A surface that mixes exposed backbone, hydrophobic side chains and acidic groups poses a problem of matching. A binder must pay for the water it strips from polar atoms by offering them new partners, while covering the greasy patches without crowding them. The target here, a rhodanese-like domain-containing protein from Flavobacteriaceae, presented such a surface to an antibody Fv. Every structure and every verdict on binding came from computation, and none from measurement.

Target sequence: MTIASGSIWHSFLEQDANPEVLYVKSENEPEGTTRFGALSIPLHNTKSFKRTIENLDKQKHYYVYSKSGKSGAIACQNMEDAGFVETINLNGGIANF

Starting VH and VL sequences: VH: QVQLVQSGAEVKKPGSSVKVSCKASGGSISSYTISWVRQAPGQGLEWMGWILRNKGMLNYAQKFQGRVIITADESSNTAYMELNSLKSEDTAVYYCAKNPKASNAKTPSQLTIDFGIWGQGTMVTVSS VL: DIVLTQTPLSLPVSLGDQASISCRSSQSLVNILGENKLHWYLQKPGQSPKLLIYKASNRASGVPDRFSGSGSGTDFTLKISRVEAEDLGVYFCSQSLSLSRITFGAGTKLELK

Co-folded model of the target and the binder:
Amino acid sequence: MTIASGSIWHSFLEQDANPEVLYVKSENEPEGTTRFGALSIPLHNTKSFKRTIENLDKQKHYYVYSKSGKSGAIACQNMEDAGFVETINLNGGIANF
Amino acid sequence: QVQLVQSGAEVKKPGSSVKVSCKASGGSISSYTISWVRQAPGQGLEWMGWILRNKGMLNYAQKFQGRVIITADESSNTAYMELNSLKSEDTAVYYCAKNPKASNAKTPSQLTIDFGIWGQGTMVTVSS
Amino acid sequence: DIVLTQTPLSLPVSLGDQASISCRSSQSLVNILGENKLHWYLQKPGQSPKLLIYKASNRASGVPDRFSGSGSGTDFTLKISRVEAEDLGVYFCSQSLSLSRITFGAGTKLELK
């Protein structure tokens, strides 16, 4: 999976012609104030997560963030396994943004 | 012209780790994508990952995720690849390579990973 | 993974022959900018690979004009107009459409008859 620093992740997102943003949350995270127009997606239910990503356009560029970057990394790997062309995980998550 | 010079051949036991260095001369590595590619004896090429130091970007191939660590040290102008938990099937020549031009990409689509300049290769033998 | 299928796997030639090597991708390699993210390499015996063609049709610096690349989408061809002894070796295609899933073809060995 591609990992990028916060400034590069954000700069790439702003200039990308074909982006989507995913906020990947764990079960224990507080209510989602999302940023960047993100679609919020829970990782804790593997079947629900897989069904959700099956319905996404796999040709878009997915800018993925999570609280610390750990859930985002797992999500990016699962999406790559499912044939997504490009996923970019925010290094260190939104906590260090 | 940038040249890439790699560390010497290594013989390792299963379960150990190896760290291969890739020193650039003639220019900085920090603005280039530095990739690692391996070739088992008599086999094809297998991409392992890349780093773009100035953009804080890093990528590992899924097969090596959790076993490979790719770093770059700007002060020594040297990239490193560390492969942990070695197995006999990790016996290969390990190459570093860089793209021919410094990256000015502003989006993922503008970033091209082509291997324009290659190091001489480092033979890593994992004996059982 | 994006699978690259090269044909033929072995290509016997005489010096001065034309040679043509195919690389077929399991999916389109065209990105949103209209670029084909397909590259060609030559590995001579005992040497590191060398870049010949990038983005389907662009010759790398120092590559003779007898080498040309063509194709788009899923079907790509490397042509050598007059094979020289220094052209012998294994040719690989590679794709970089996905930055996380860079893959290589199995190679085509160009060898003397």

Numbering runs sequentially along each chain, and residues without a VH or VL label belong to the target. In the starting model, CDR-H2 lay along the target's N-terminal strand and reached Ile8 and Phe12 on the following helix. CDR-H3 met that helix and the sheet around Ile88, while CDR-L3 lay against Glu80, Val85 and Glu86. Each mutant was made from the running best and compared with it.

VL Leu97Tyr, in CDR-L3, was predicted to bind more tightly and became the running best. The leucine had only grazed Val85 and Glu86, whereas the tyrosine packed against Val85 and hydrogen-bonded to Gln59. A longer side chain with a polar tip probably suited this meeting of hydrophobic and polar loop residues, although some packing on Met1 and Thr2 was lost elsewhere.

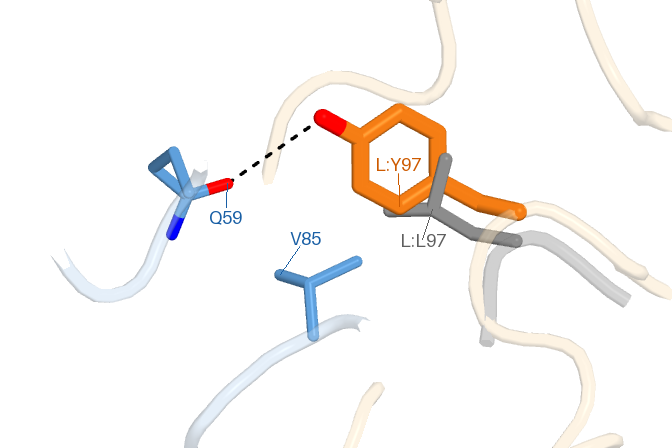
VL Leu97Tyr beside Gln59 and Val85, with the old side chain in gray, the new one in orange and target residues in blue. Only one of the repeated predictions is pictured each time, with dashes for its possible hydrogen bonds; a bond that most other predictions lack is treated as absent in the text.

VH Lys101Asp, in CDR-H3, left predicted binding about the same and was not kept. Neither side chain made steady contact with the target, which may explain why a charge reversal mattered so little.

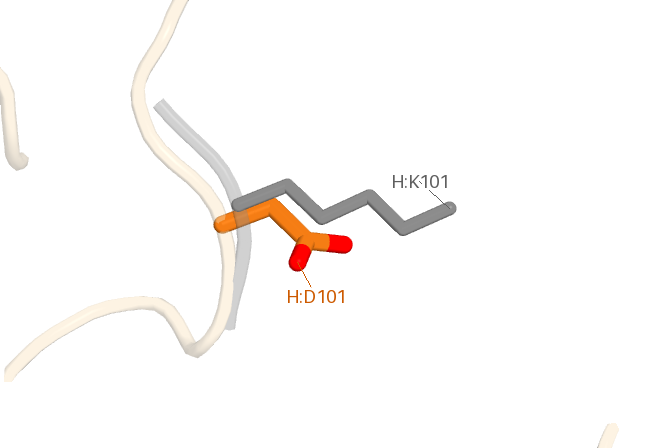
VH Lys101Asp, with no target residue near enough to be drawn.

VH Met57Val, in CDR-H2, was a far poorer predicted binder, and no reliable bound structure emerged. The methionine had nestled against Ala4, Ile8 and Phe12, between strand and helix. Valine is also hydrophobic, but it is short and branched near the backbone, and probably could not reach across that patch.

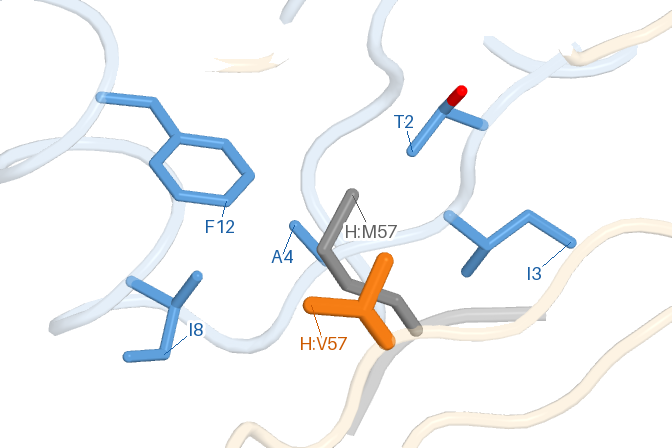
VH Met57Val with Thr2, Ile3, Ala4, Ile8 and Phe12.

VH Lys106Ile + VH Ser109His, both in CDR-H3, underperformed by a wide margin in silico and could not be placed confidently on the target. The lysine had packed on Gln15, and the serine had just brushed His61. Losing the long, flexible lysine or adding a ring near His61 might have been responsible, but the two were not separated.

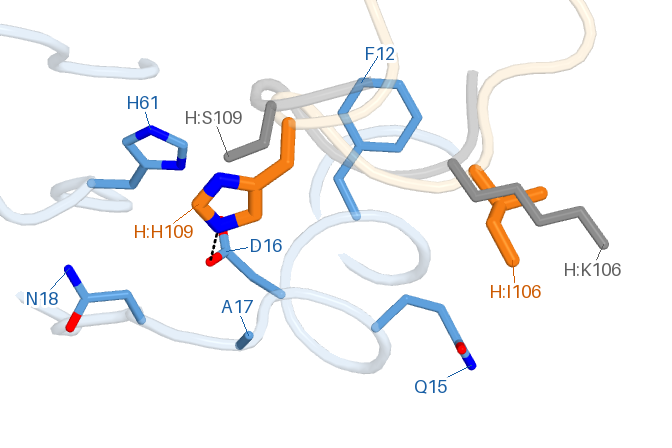
VH Lys106Ile + VH Ser109His near Phe12, Gln15, Asn18 and His61.

VH Ser109Thr made no appreciable difference in silico, so the serine stayed. Like serine, threonine only skimmed His61, and its extra methyl group apparently found little to do. Elsewhere, VL Ile32 lost its packing on Asn18.

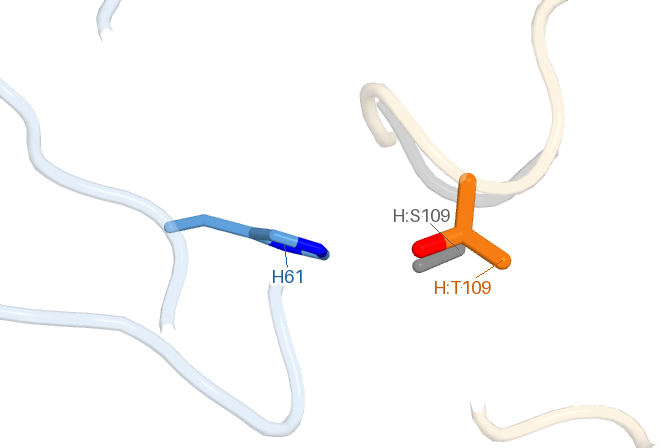
VH Ser109Thr beside His61.

For VL Ile32Gln + VL Ser98Trp, the predicted effect was roughly neutral, and neither swap was retained. In CDR-L1, the glutamine gave up the isoleucine's packing on Ala17 and Asn18. In CDR-L3, the tryptophan spread over Gln59, Lys60, His61, Val85 and Glu86, but the serine's hydrogen bond to the Val85 backbone disappeared, as did the contacts of VL Tyr97. Although VL Arg101 gained backbone hydrogen bonds to Glu80 and Phe84, gains and losses seemed to cancel. A broad new contact can come at a neighbor's expense.

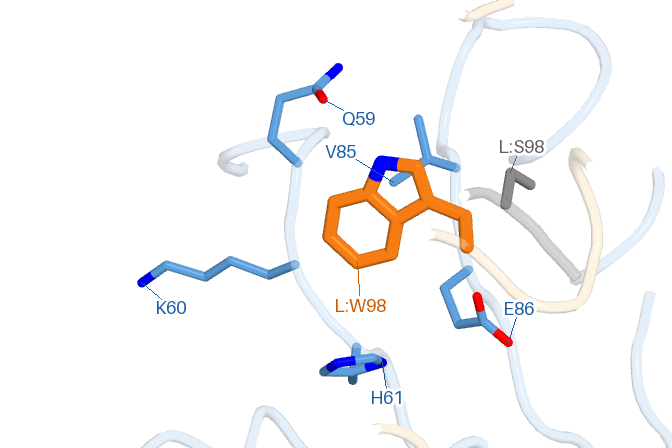
VL Ser98Trp among Gln59, Lys60, His61, Val85 and Glu86.

VL Tyr97Met + VL Ser98Leu was predicted to bind far more weakly, with no dependable model of the complex. The tyrosine had hydrogen-bonded to Gln59 and the serine to the Val85 backbone, and both had packed on Val85. Removing both hydroxyl groups may have left these polar sites unpartnered, though the share of each swap was unknown.

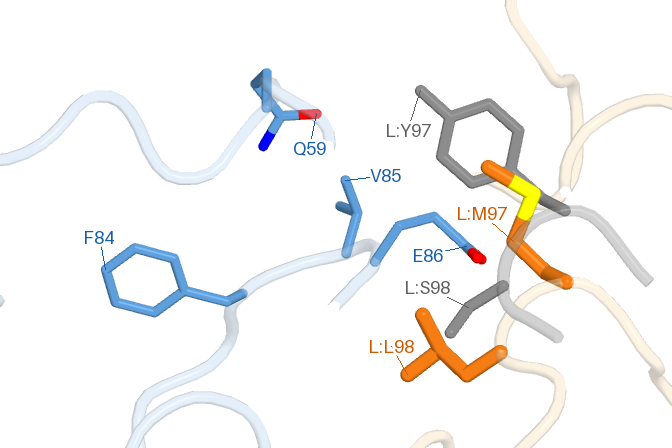
VL Tyr97Met + VL Ser98Leu near Gln59, Phe84, Val85 and Glu86.

The predicted effect of VH Asn59Leu, in CDR-H2, was strongly negative, and the binding arrangement became uncertain. The asparagine had hydrogen-bonded to Thr2 on the N-terminal strand. Leucine is similar in size but cannot form that bond with its side chain, suggesting that polarity mattered here.

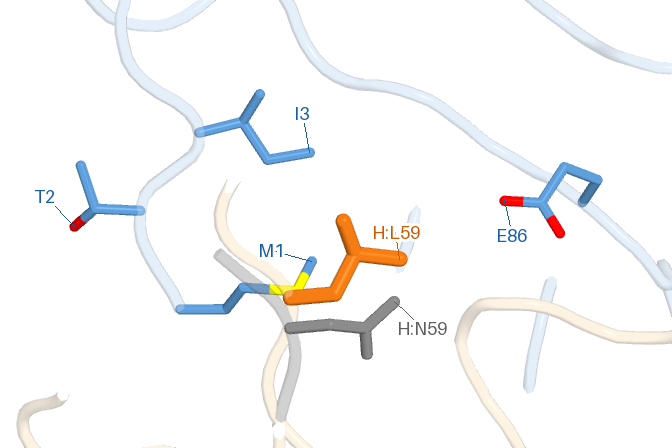
VH Asn59Leu with Met1, Thr2, Ile3 and Glu86.

VH Lys55Met + VH Asn59Leu also underperformed badly in silico and gave no trustworthy complex. The lysine, in CDR-H2, had packed on Ile8 and used its backbone to hydrogen-bond to Ser5, roles that methionine could in principle fill. Because VH Asn59Leu had been so damaging alone, the result showed only that methionine did not rescue it.

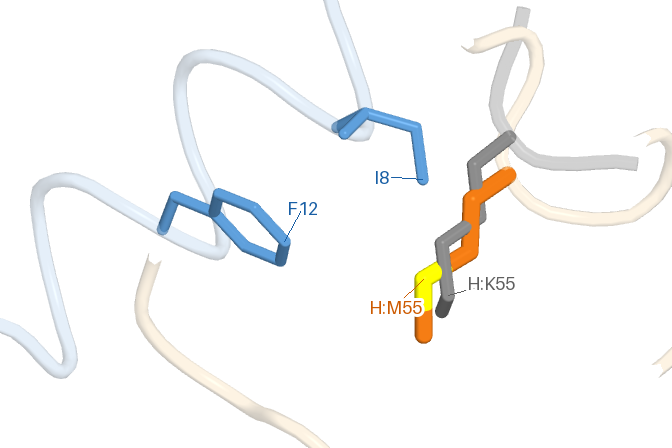
VH Lys55Met near Ile8 and Phe12.

VH Lys55Tyr + VH Gly56Glu was a poorer predicted binder. The tyrosine packed on Ile8 and Phe12, and the glutamate on Ser5, but the backbone hydrogen bonds that both original residues had made to Ser5 were gone. Glycine permits backbone angles that other residues resist, so replacing it may have reshaped the loop, although the tyrosine could also have contributed.

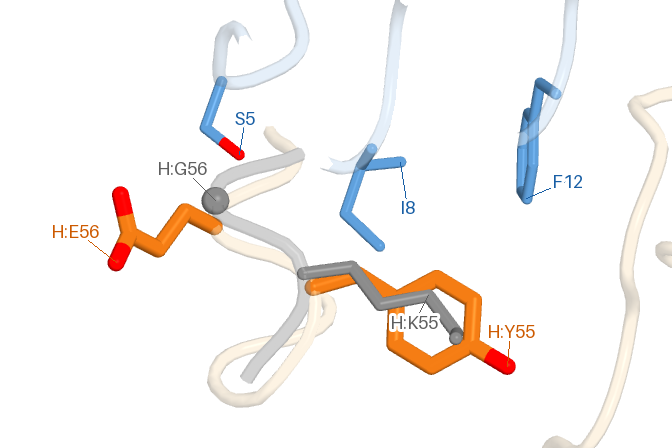
VH Lys55Tyr + VH Gly56Glu beside Ser5, Ile8 and Phe12.

With VL Ile32Tyr, the Fv was predicted to bind more weakly, and its placement was unresolved. The isoleucine had packed on Ala17 and Asn18. Since contact there had been lost earlier without an overall penalty, poor accommodation of the ring was a likelier cause than the missing packing.

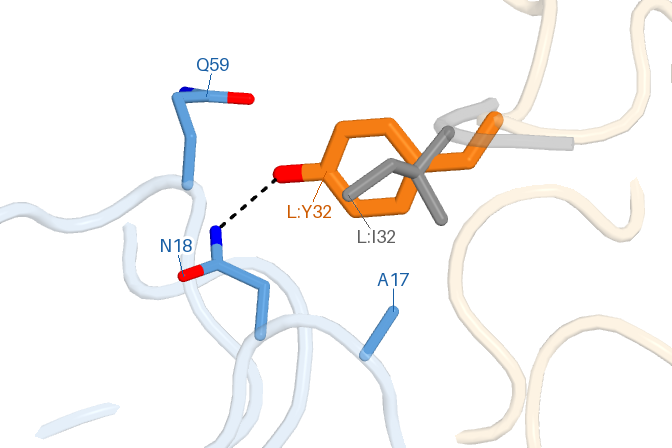
VL Ile32Tyr near Ala17, Asn18 and Gln59.

VH Ala105Pro + VL Ile32Ser had a large negative predicted effect and yielded no convincing bound model. The alanine, in CDR-H3, had scarcely reached Phe12, while the isoleucine had rested on Ala17 and Asn18. Proline might have distorted its loop and serine might have shed packing, but these light contacts did not explain so large a drop.

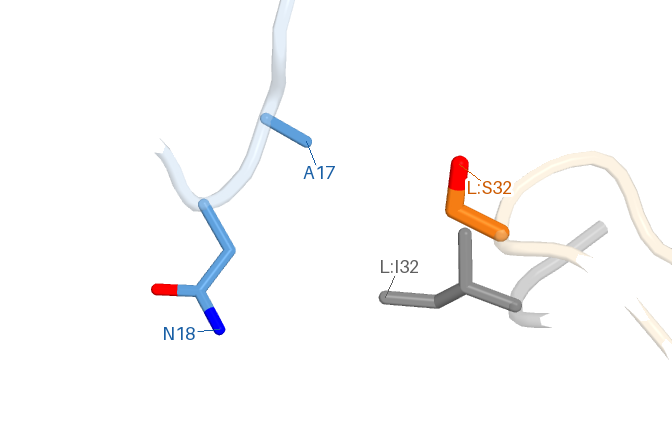
VL Ile32Ser beside Ala17 and Asn18.

VH Asn59Trp was predicted to bind much more weakly, with no settled position on the target. A bulky indole replaced the amide that had hydrogen-bonded to Thr2. Taken with the leucine result, this suggested that the site needed a compact polar group, for which hydrophobic surface was no substitute.

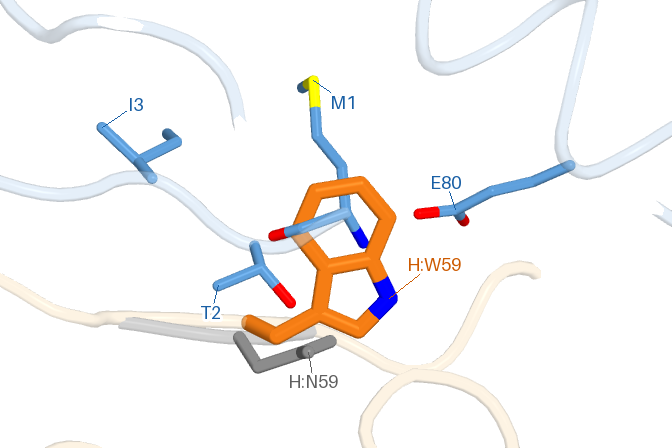
VH Asn59Trp, laid onto the earlier design's pose, with Met1, Thr2, Ile3 and Glu80.

VH Pro108Ile, in CDR-H3, outperformed the running best by a wide margin in silico and replaced it. The proline had packed on Phe12, Tyr63 and Ile88. The isoleucine kept Phe12 and Ile88 and exchanged Tyr63 for His61 and Glu86. Its branched hydrocarbon probably fitted better between helix and sheet, and freeing the backbone from the proline ring may also have helped. Elsewhere, VH Trp50 regained its packing on Thr2, while VL Ile32 lost contact with Asn18.

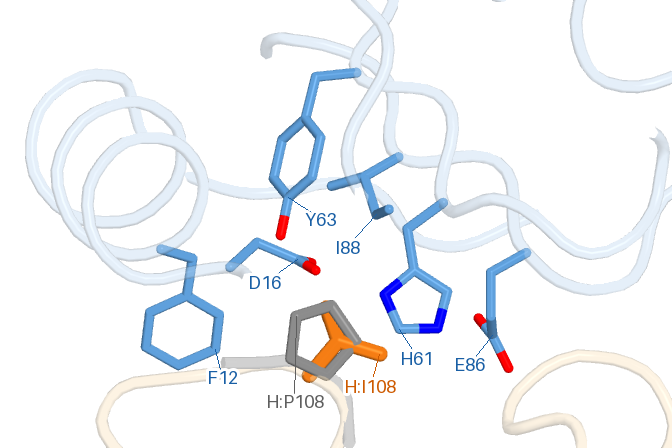
VH Pro108Ile among Phe12, Asp16, His61, Tyr63, Glu86 and Ile88.

VH Thr107Leu + VL Leu99Tyr was a much poorer predicted binder, for which no credible complex was obtained. The threonine, in CDR-H3, had packed on Gln15. The leucine, in CDR-L3, had packed on Glu86 and hydrogen-bonded to it through its own backbone. Both swaps added bulk at existing contacts, so either might have caused crowding.

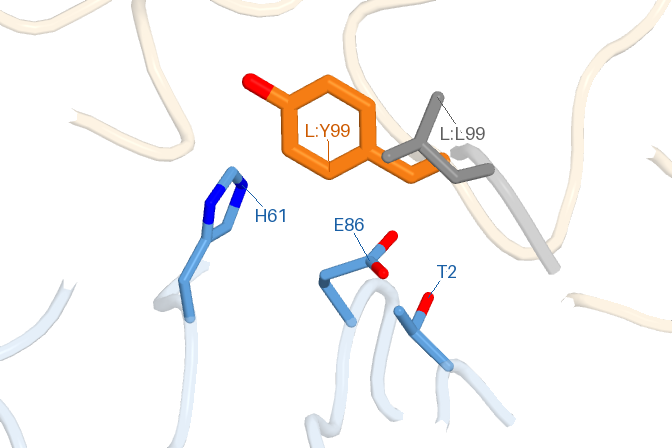
VL Leu99Tyr near Thr2, His61 and Glu86.

VH Leu58Trp + VL Ser98Arg had a positive predicted effect and became the running best. In CDR-H2, the tryptophan preserved the backbone-to-backbone hydrogen bond with Ile3 and added packing on Ile3 and Asn91. In CDR-L3, the arginine traded the serine's bond to the Val85 backbone for bonds to the backbones of Glu80 and Phe84, and it packed on Gly83 and Val85. A long, positively charged hydrogen-bond donor plausibly suited the carbonyl groups where this acidic helix ended. VH Asn59 also gained a bond to the Met1 backbone. Either swap, or both, could have produced the improvement.

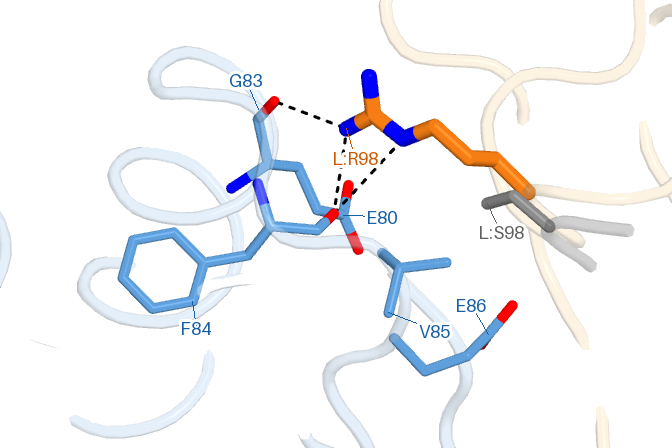
VL Ser98Arg with Glu80, Gly83, Phe84, Val85 and Glu86.

This mutant was the best overall. It carried VH Leu58Trp + VH Pro108Ile + VL Leu97Tyr + VL Ser98Arg, had a confidently modelled interface and was predicted to bind far more tightly than the starting Fv.

Final VH and VL sequences: VH: QVQLVQSGAEVKKPGSSVKVSCKASGGSISSYTISWVRQAPGQGLEWMGWILRNKGMWNYAQKFQGRVIITADESSNTAYMELNSLKSEDTAVYYCAKNPKASNAKTISQLTIDFGIWGQGTMVTVSS VL: DIVLTQTPLSLPVSLGDQASISCRSSQSLVNILGENKLHWYLQKPGQSPKLLIYKASNRASGVPDRFSGSGSGTDFTLKISRVEAEDLGVYFCSQSYRLSRITFGAGTKLELK

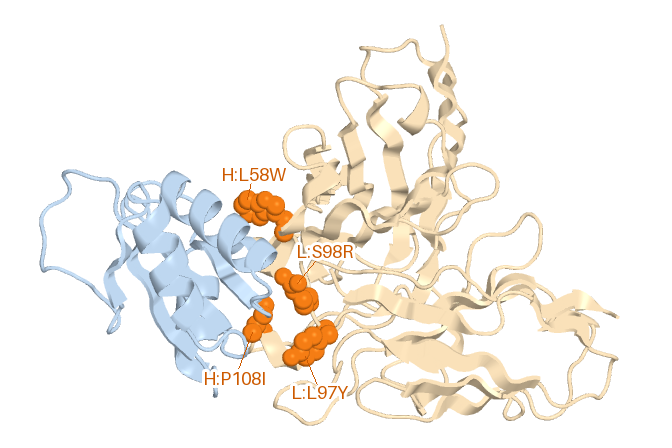
The whole final complex, with the target in pale blue, the binder in pale orange and the side chains that differ from the start as orange spheres.

Against this target, the predictions favored a CDR-H2 that kept its backbone hydrogen bonds to Ile3 and Ser5, with glycine retained at VH 56 and a compact polar asparagine at VH 59 facing Thr2. They favored hydrophobic side chains of the right reach and shape around Phe12: methionine at VH 57 toward Ala4 and Ile8, and isoleucine at VH 108 toward Ile88. In CDR-L3, they favored tyrosine at VL 97, combining packing on Val85 with a hydrogen bond to Gln59. Tryptophan at VH 58 and arginine at VL 98 were supported as a pair, and the final model also placed VL Leu99 on Glu86 and VL Arg101 in a salt bridge with Asp81.

The predictions disfavored shortening VH Met57 to valine, putting leucine or tryptophan at VH 59, and placing tyrosine at VL 32. Paired swaps also counseled caution about disturbing VH 55 and 56, removing both hydroxyl groups at VL 97 and 98, or enlarging VH 107 together with VL 99. Added bulk was favored when it extended packing and left the neighboring polar groups with partners.